Designing a minibinder against a viral superoxide dismutase domain

The surface our binder covers has two parts: a loop near the target's N-terminus, rich in aromatic side chains, and the neighbouring strands, which mix charged, polar and hydrophobic groups. The target is a superoxide dismutase copper/zinc binding domain-containing protein from Megamimivirinae, and the 65-residue binder meets it mainly with its second and third helices.

Target sequence: MSRYDFFNVVTAVCQLDKPHDYGYAIFTQLPDCTEIQFHLKNLPPGKHGCHIHKSGDRRNGCTSMGPHFNPFNGIHKDVNKQHNHLGDLGNIIVNNNGECNEIICVKYLPLTGPNQIIGRGLVVHEKEDDLGMTNHPDSKTTGNSGDRIACGIIAYLN

Starting binder: VSAAGLARLDRLIRIAEKNLGAGSYDTRTLRKNRKVAETDDDEAEFMEYLRLAHRKLMRRIRLRQ

Predicted starting complex, target first:
């Protein structure tokens, strides 16, 4: 029994390497959130919907990764919204150099257990996610985010 | 624990504040352990904690870069 509280955090990485190298994201499970640190490149400038998809299956590129990860039957919303998809991460912002170096804090995004994101897909979409807030038919499911332009499989980081 | 050991922990706290922020999990955890160490008489356990905390803190900082 240790008197001291150690930094025993679980970490994960996703290399977004399909169809090209778009960089990577680092996930750190902390007591009060999971931090996601984006190190992305080679993306069009602007806002892009970013989601965790149910599967890491890449046999048909990013398309085979399936829908947004949604184990609790939520509806599409912004990150950290009550009753959203667990995989809803909102928008990332890509600067004029094609890079995103943001850090976000996701209140519930487990790296271990039955709803773990390990083995699932991280996907960056073509268009801005409307966050479920428009009248578009796809707003409440995908945020009308368009095609999946970059993706990778989330794996434990050693 | 020894004054020298506490000084080493205080250096780790300053490193965490500078690199990760005063409100970060890392900094808050080190400060909590600073209070535990003040009343702990087990120098060997404390020094082992310091060694491991230093290694883990540096890893966290490298991941942020």
């Amino acid at each position: 029994m240790s008197r001291y509280d150690f930094f025993n955090v679980v970490t994960a990485v996703c290399q977004l390497d399909k169809p090209h190298d778009y960089g990577y994201a680092i996930f750190t499970q902390l007591p009060d959130c999971t931090e996601i640190q984006f190190h992305l490149k080679n993306l069009p400038p602007g806002k892009h919907g970013c989601h965790i998809h149910k599967s890491g299956d890449r046999r048909n590129g990013c398309t085979s990764m399936g829908p947004h990860f949604n184990p609790f039957n939520g509806i599409h919303k912004d990150v950290n919204k009550q009753h959203n998809h667990l995989g809803d991460l909102g928008n990332i912002i890509v600067n004029n150099n094609g890079e995103c170096n943001e850090i976000i804090c996701v209140k519930y995004l487990p790296l271990t257990g039955p709803n773990q994101i390990i083995g699932r897909g991280l996907v960056v979409h073509e268009k801005e996610d409307d966050l479920g807030m428009t009248n578009h038919p796809d707003s409440k499911t995908t945020g009308n985010s368009g095609d999946r332009i970059a993706c990778g499989i989330i794996a434990y980081l050693n | 624990v020894s004054a020298a050991g506490l000084a080493r922990l205080d250096r780790l706290i300053r490193i965490a504040e500078k690199n990760l922020g005063a409100g970060s999990y890392d900094t808050r955890t080190l400060r909590k352990n600073r209070k535990v160490a003040e009343t702990d008489d087990d120098e060997a356990e404390f020094m082992e904690y310091l060694r491991l905390a230093h290694r883990k803190l540096m890893r966290r900082i490298r991941l942020r870069q």

Every structure and binding outcome here is a computed estimate, and none has been measured. Each mutant is built on the current lead, the best design so far, and compared with it. Mutations are always in the binder, and target residues are identified as such.

1. We begin with D26E, Y49F and L52M. In helix 2, D26 rests against target F7; in helix 3, Y49 lies on target Y4 and F6, and L52 on that same F6. Predicted binding is stronger, and this mutant becomes the current lead. The new residues keep their partners and binder A53 gains target F7, although binder K32 loses its salt bridge to target D5. Dropping a hydroxyl and adding a flexible methionine may improve the fit around the rings, but no mutation is tested alone.

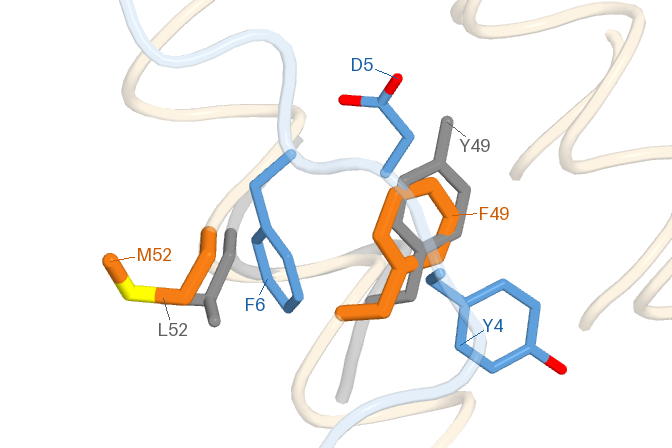
Y49F and L52M beside target Y4, D5 and F6, with old side chains gray, new ones orange and target residues blue. Dashes in these pictures mark polar contacts in a single prediction; the description keeps to bonds found in a majority of the models.

2. Next come E45W, F46V and R59L, all in helix 3. E45 makes hydrogen bonds to target S2 and R3 and a salt bridge with the latter, F46 packs against target Y4, and R59 hydrogen-bonds to target T11. The predicted loss is large, and no reliable bound structure emerges. Replacing polar partners with hydrophobic groups could be responsible, as could shrinking F46.

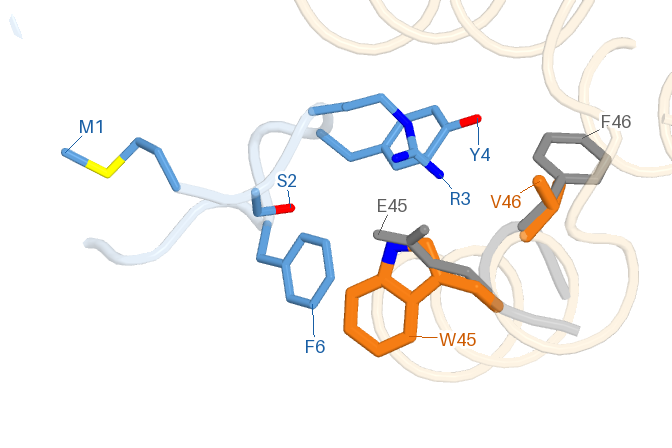
E45W and F46V near target S2, R3, Y4 and F6.

3. Now consider A37R with L57Q. The small A37 sits against target Y4, while L57 only grazes target F7. This mutant is expected to be a much weaker binder, and its placement is uncertain. Arginine probably needs more room than alanine leaves beside the ring, though a polar residue at 57 could also unsettle the binder's own packing.

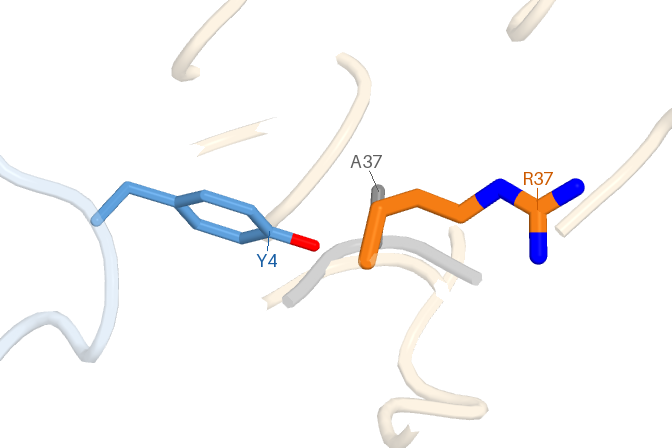
A37R next to target Y4.

4. Here we make Y25Q, L30Y and D40Q. Binder Y25 covers target F7, V9 and P31, and binder L30 also meets that F7. D40, in a loop, forms a salt bridge with target R3 and a hydrogen bond with target Y4. Predicted binding is far weaker, with no dependable model of the complex. Removing one ring near target F7 while forcing in another plausibly spoils the fit.

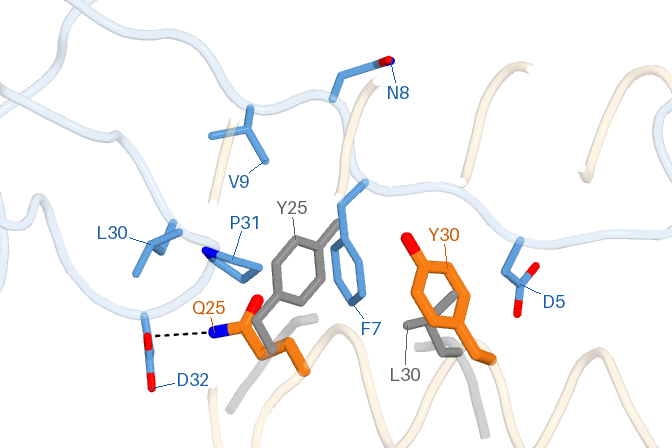
Y25Q and L30Y near target F7, V9, L30 and P31.

5. K56A and R64H both change helix 3. K56 lies along target F7 and hydrogen-bonds to target N8; R64 forms a salt bridge with target E35 and leans on target I103. The result is a predicted loss. A56 keeps the ring contact without the hydrogen bond, and H64 only brushes the strands. Histidine is shorter than arginine and mostly neutral, so the missing charge pair is one likely cost.

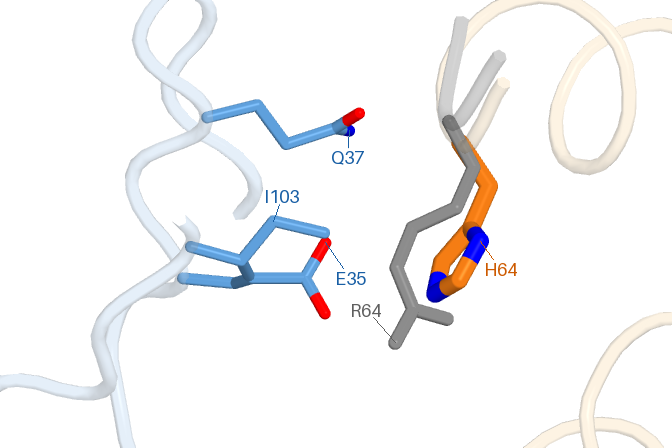
R64H facing target E35, Q37 and I103.

6. Take D40E and R64K, at the residues paired with target R3 and E35 respectively. Predicted binding is essentially unchanged, and we keep the current lead. Both salt bridges survive. E40 gives up the hydrogen bond to target Y4, and K64 trades packing on target I103 for a backbone hydrogen bond to target Q37. With the charges preserved, these details seem to matter little or to cancel.

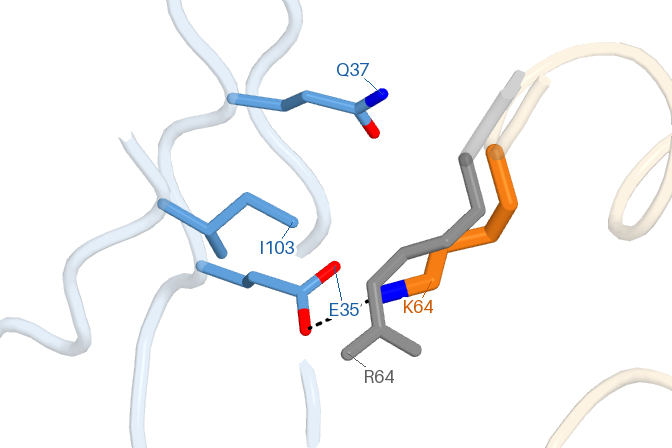
R64K with target E35, Q37 and I103.

7. We turn to D40N and K56Y. Again, D40 engages target R3 and Y4, and K56 touches target F7 and N8. This is a predicted gain, and both mutations carry forward. N40 loses its salt bridge and hydrogen bond, while Y56 packs against target F7 and V9. Binder Y25 shifts from target V9 to target L30, and binder K32 regains target D5. Fuller coverage of the hydrophobic patch probably outweighs the lost polar contacts, though the two mutations are not separated.

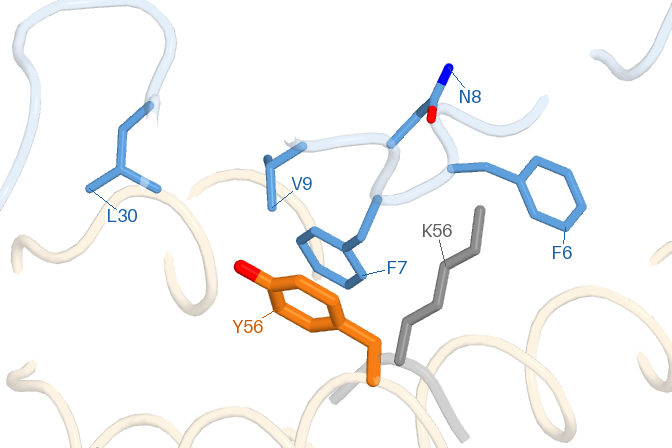
K56Y among target F6, F7, N8, V9 and L30.

8. This mutant carries E26A, T29D and R64G. E26 and T29 both touch target F7, T29 also meets target D5, and R64 pairs with target E35. Predicted binding is much weaker, and the binder has no well-defined position. Aspartate at 29 may repel target D5, while glycine removes a salt bridge and tends to loosen a helix.

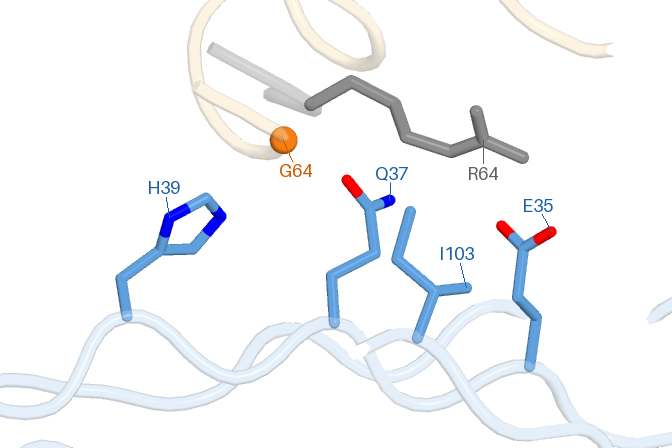
R64G near target E35, Q37, H39 and I103.

9. E48D and Q65P alter the margins: E48 skims target F6, and the terminal Q65 skims target H39. We get a design expected to be a weaker binder. D48 remains peripheral, yet P65 now packs against target H39, N101 and I103, so the contacts do not explain the loss. Aspartate's poorer fit in helices is one possibility.

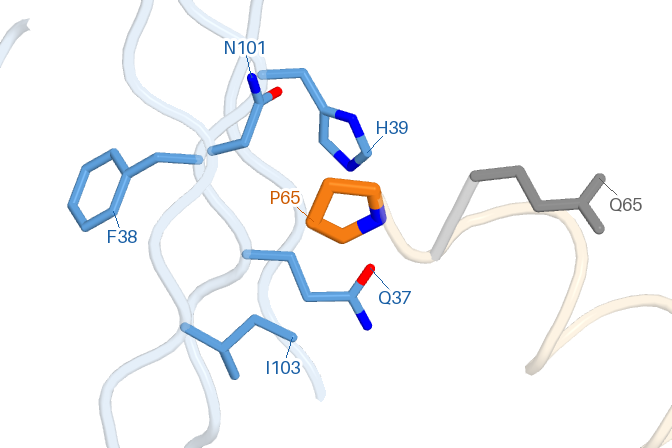
Q65P beside target H39, N101 and I103.

10. With R60M and R64F, we change the arginines that form salt bridges to target E35; they also rest on target T28 and I103 respectively. A large predicted loss follows, without a trustworthy bound arrangement. Neither replacement can complement a carboxylate, which suggests that this part of the strands needs positive charge.

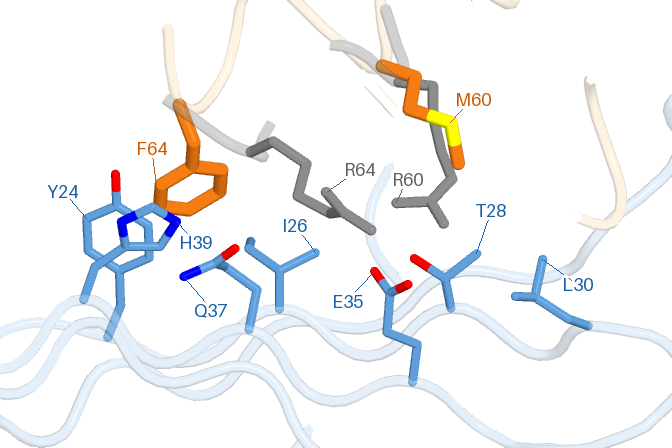
R60M and R64F overlaid on the lead's pose, near target T28, E35 and Q37.

11. Next are A53V and Q65W. A53 sits against target F7, and Q65 lightly touches target H39. Predicted binding is weaker. V53 still meets the ring, W65 finds no lasting partner, and binder F49 loses target F6. The branched valine may crowd a close fit, although the tryptophan could contribute too.

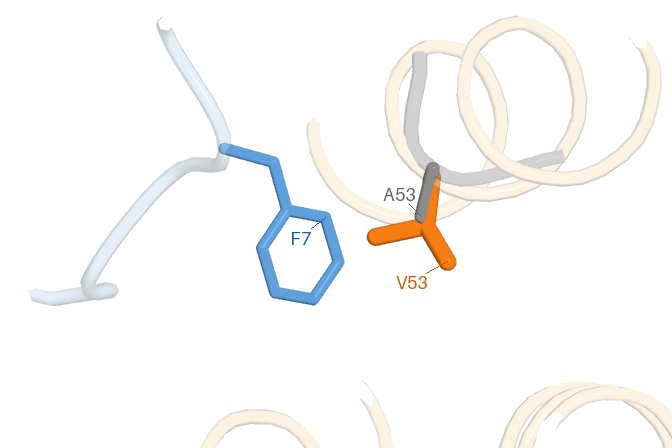
A53V against target F7.

12. Now we try T29Y, N33F and R60Y. T29 touches target D5 and F7, N33 packs against target Y4 and hydrogen-bonds to the backbone of target D5, and R60 pairs with target E35. The mutant is expected to be a far weaker binder, and cannot be placed with confidence. The bulky rings may crowd the target loop, and they remove the groups behind both that hydrogen bond and that salt bridge.

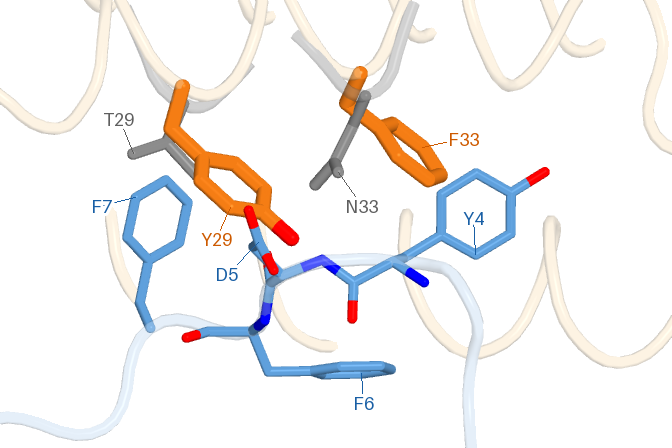
T29Y and N33F overlaid on the lead's pose, beside target Y4, D5, F6 and F7.

13. E48L and Q65S return to residues that only graze target F6 and H39 respectively. Predicted binding is stronger, making this the current lead. L48 now packs against target F6, while S65 stays marginal. Leucine suits both a helix and an aromatic neighbour, so it is the likelier contributor, though serine's part is not isolated.

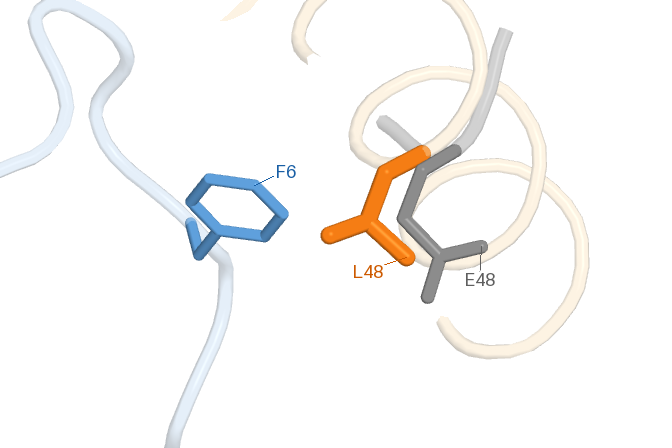
E48L beside target F6.

14. Consider F49Y and Y56V. F49 lies on target Y4 and F6, and Y56 spans target F7 and V9. The predicted loss is large. Y49 keeps its partners, but V56 no longer reaches target V9, and binder L48 loses target F6. Since the starting design accommodates Y49, the smaller residue at 56 is a reasonable suspect, but the hydroxyl may also disturb the new leucine.

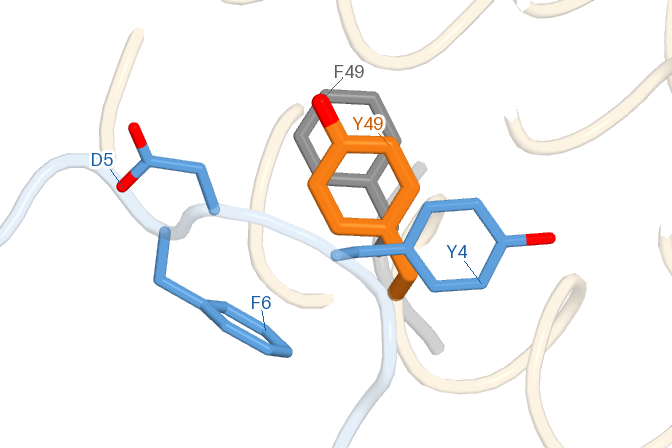
F49Y near target Y4, D5 and F6.

15. Here the mutations are Y25F, D42E and R64H. Y25 covers target F7, L30 and P31, D42 has no persistent target partner, and R64 meets target E35 and I103. Predicted binding is far weaker. F25 loses target L30, E42 stays unengaged, and H64 turns to hydrogen-bond with target Q37. As in mutant 5, histidine forfeits the salt bridge, and the new bonds apparently do not make up for the combined losses.

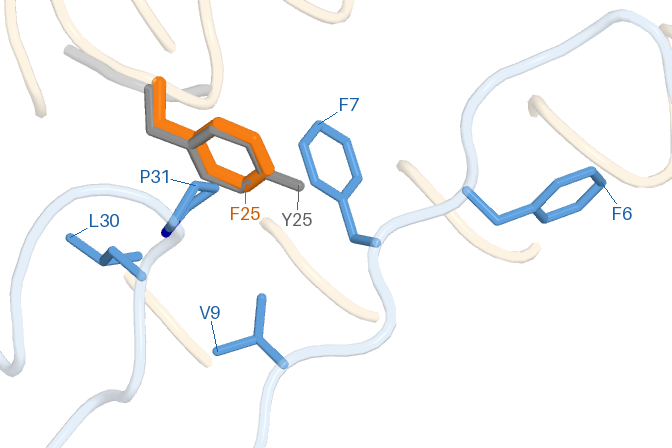
Y25F near target F7, V9, L30 and P31.

16. We pair T29N with S65Q. T29 rests on target D5 and F7, and S65 brushes target H39. This gives a predicted loss. N29 keeps the ring contact and adds hydrogen bonds to target D5, while Q65 remains peripheral. The contacts offer no clear explanation; the new bonds may not repay the cost of taking polar groups out of water.

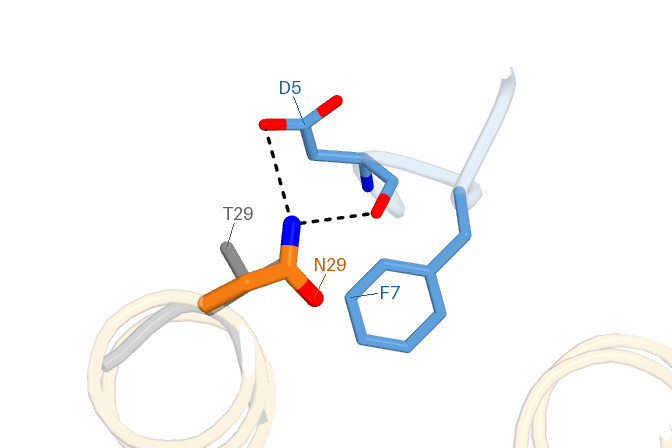
T29N with target D5 and F7.

17. Take E26Y, N40H and R59S. E26 lies against target F7, N40 grazes target R3 and Y4, and R59 hydrogen-bonds to target T11. We expect a much weaker binder, and its bound position is unresolved. Serine is probably too short to reach that threonine, and tyrosine may crowd target F7. As in mutant 2, R59 is not changed alone.

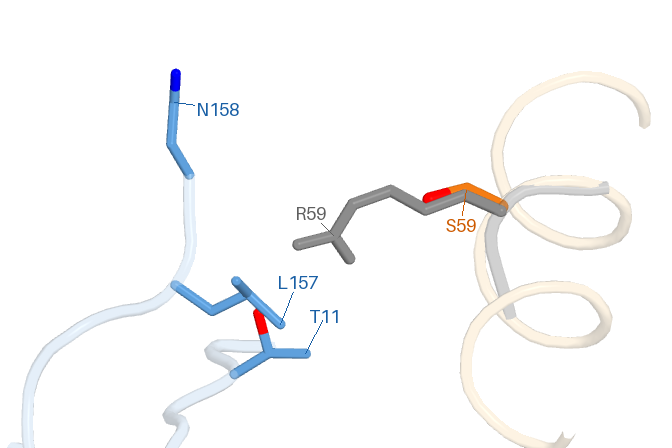
R59S overlaid on the lead's pose, near target T11, L157 and N158.

18. Y25W, T29A and Y56F all change residues touching target F7. Y25 also meets target L30 and P31, T29 target D5, and Y56 target V9. Predicted binding is much weaker, with no convincing complex. Although both rings stay aromatic, reshaping several neighbours together may break a close fit.

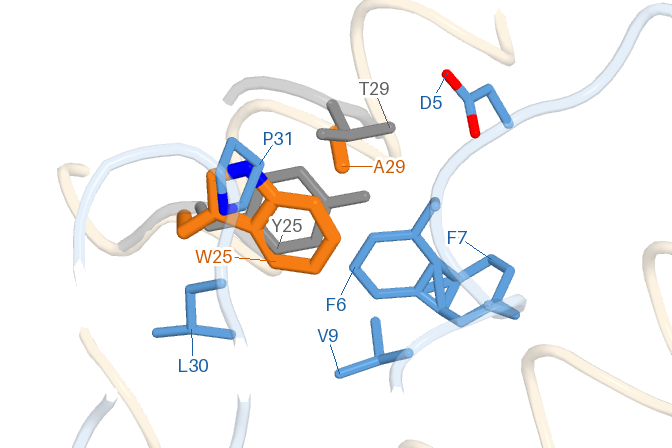
Y25W and T29A near target D5, F7, L30 and P31.

The best design overall is mutant 13, carrying D26E, D40N, E48L, Y49F, L52M, K56Y and Q65S. Its predicted binding is far stronger than the starting design's, and its interface is modelled with confidence.

Final binder: VSAAGLARLDRLIRIAEKNLGAGSYETRTLRKNRKVAETNDDEAEFMLFLRMAHRYLMRRIRLRS

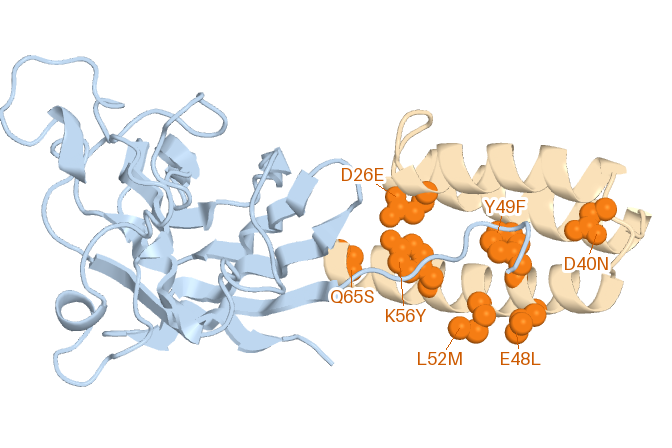
The final complex, with the target pale blue, the binder pale orange and side chains that differ from the start as orange spheres.

So what does this target want? The predictions favor close hydrophobic packing around its Y4, F6 and F7. The binder supplies aromatic rings at 25, 46, 49 and 56, leucine at 30 and 48, and methionine at 52, with small residues at 29, 37 and 53. Polar partners line the same loop: binder N33 bonds to the backbone of target D5, K32 pairs with that residue's side chain, and E45 bonds to target S2. On the strands, the predictions favor long, positive side chains: binder R60 and R64 facing target E35, with lysine apparently tolerated at 64, and R59 reaching target T11. The salt bridge from binder position 40 appears dispensable.

Because mutations come in groups, the cautions are inferences. The predictions argue against enlarging the small residues, trimming the aromatic cover, placing an acid beside target D5, or removing positive charge opposite target E35. They favor completing the fit around the target's rings over simply adding contacts at the edges.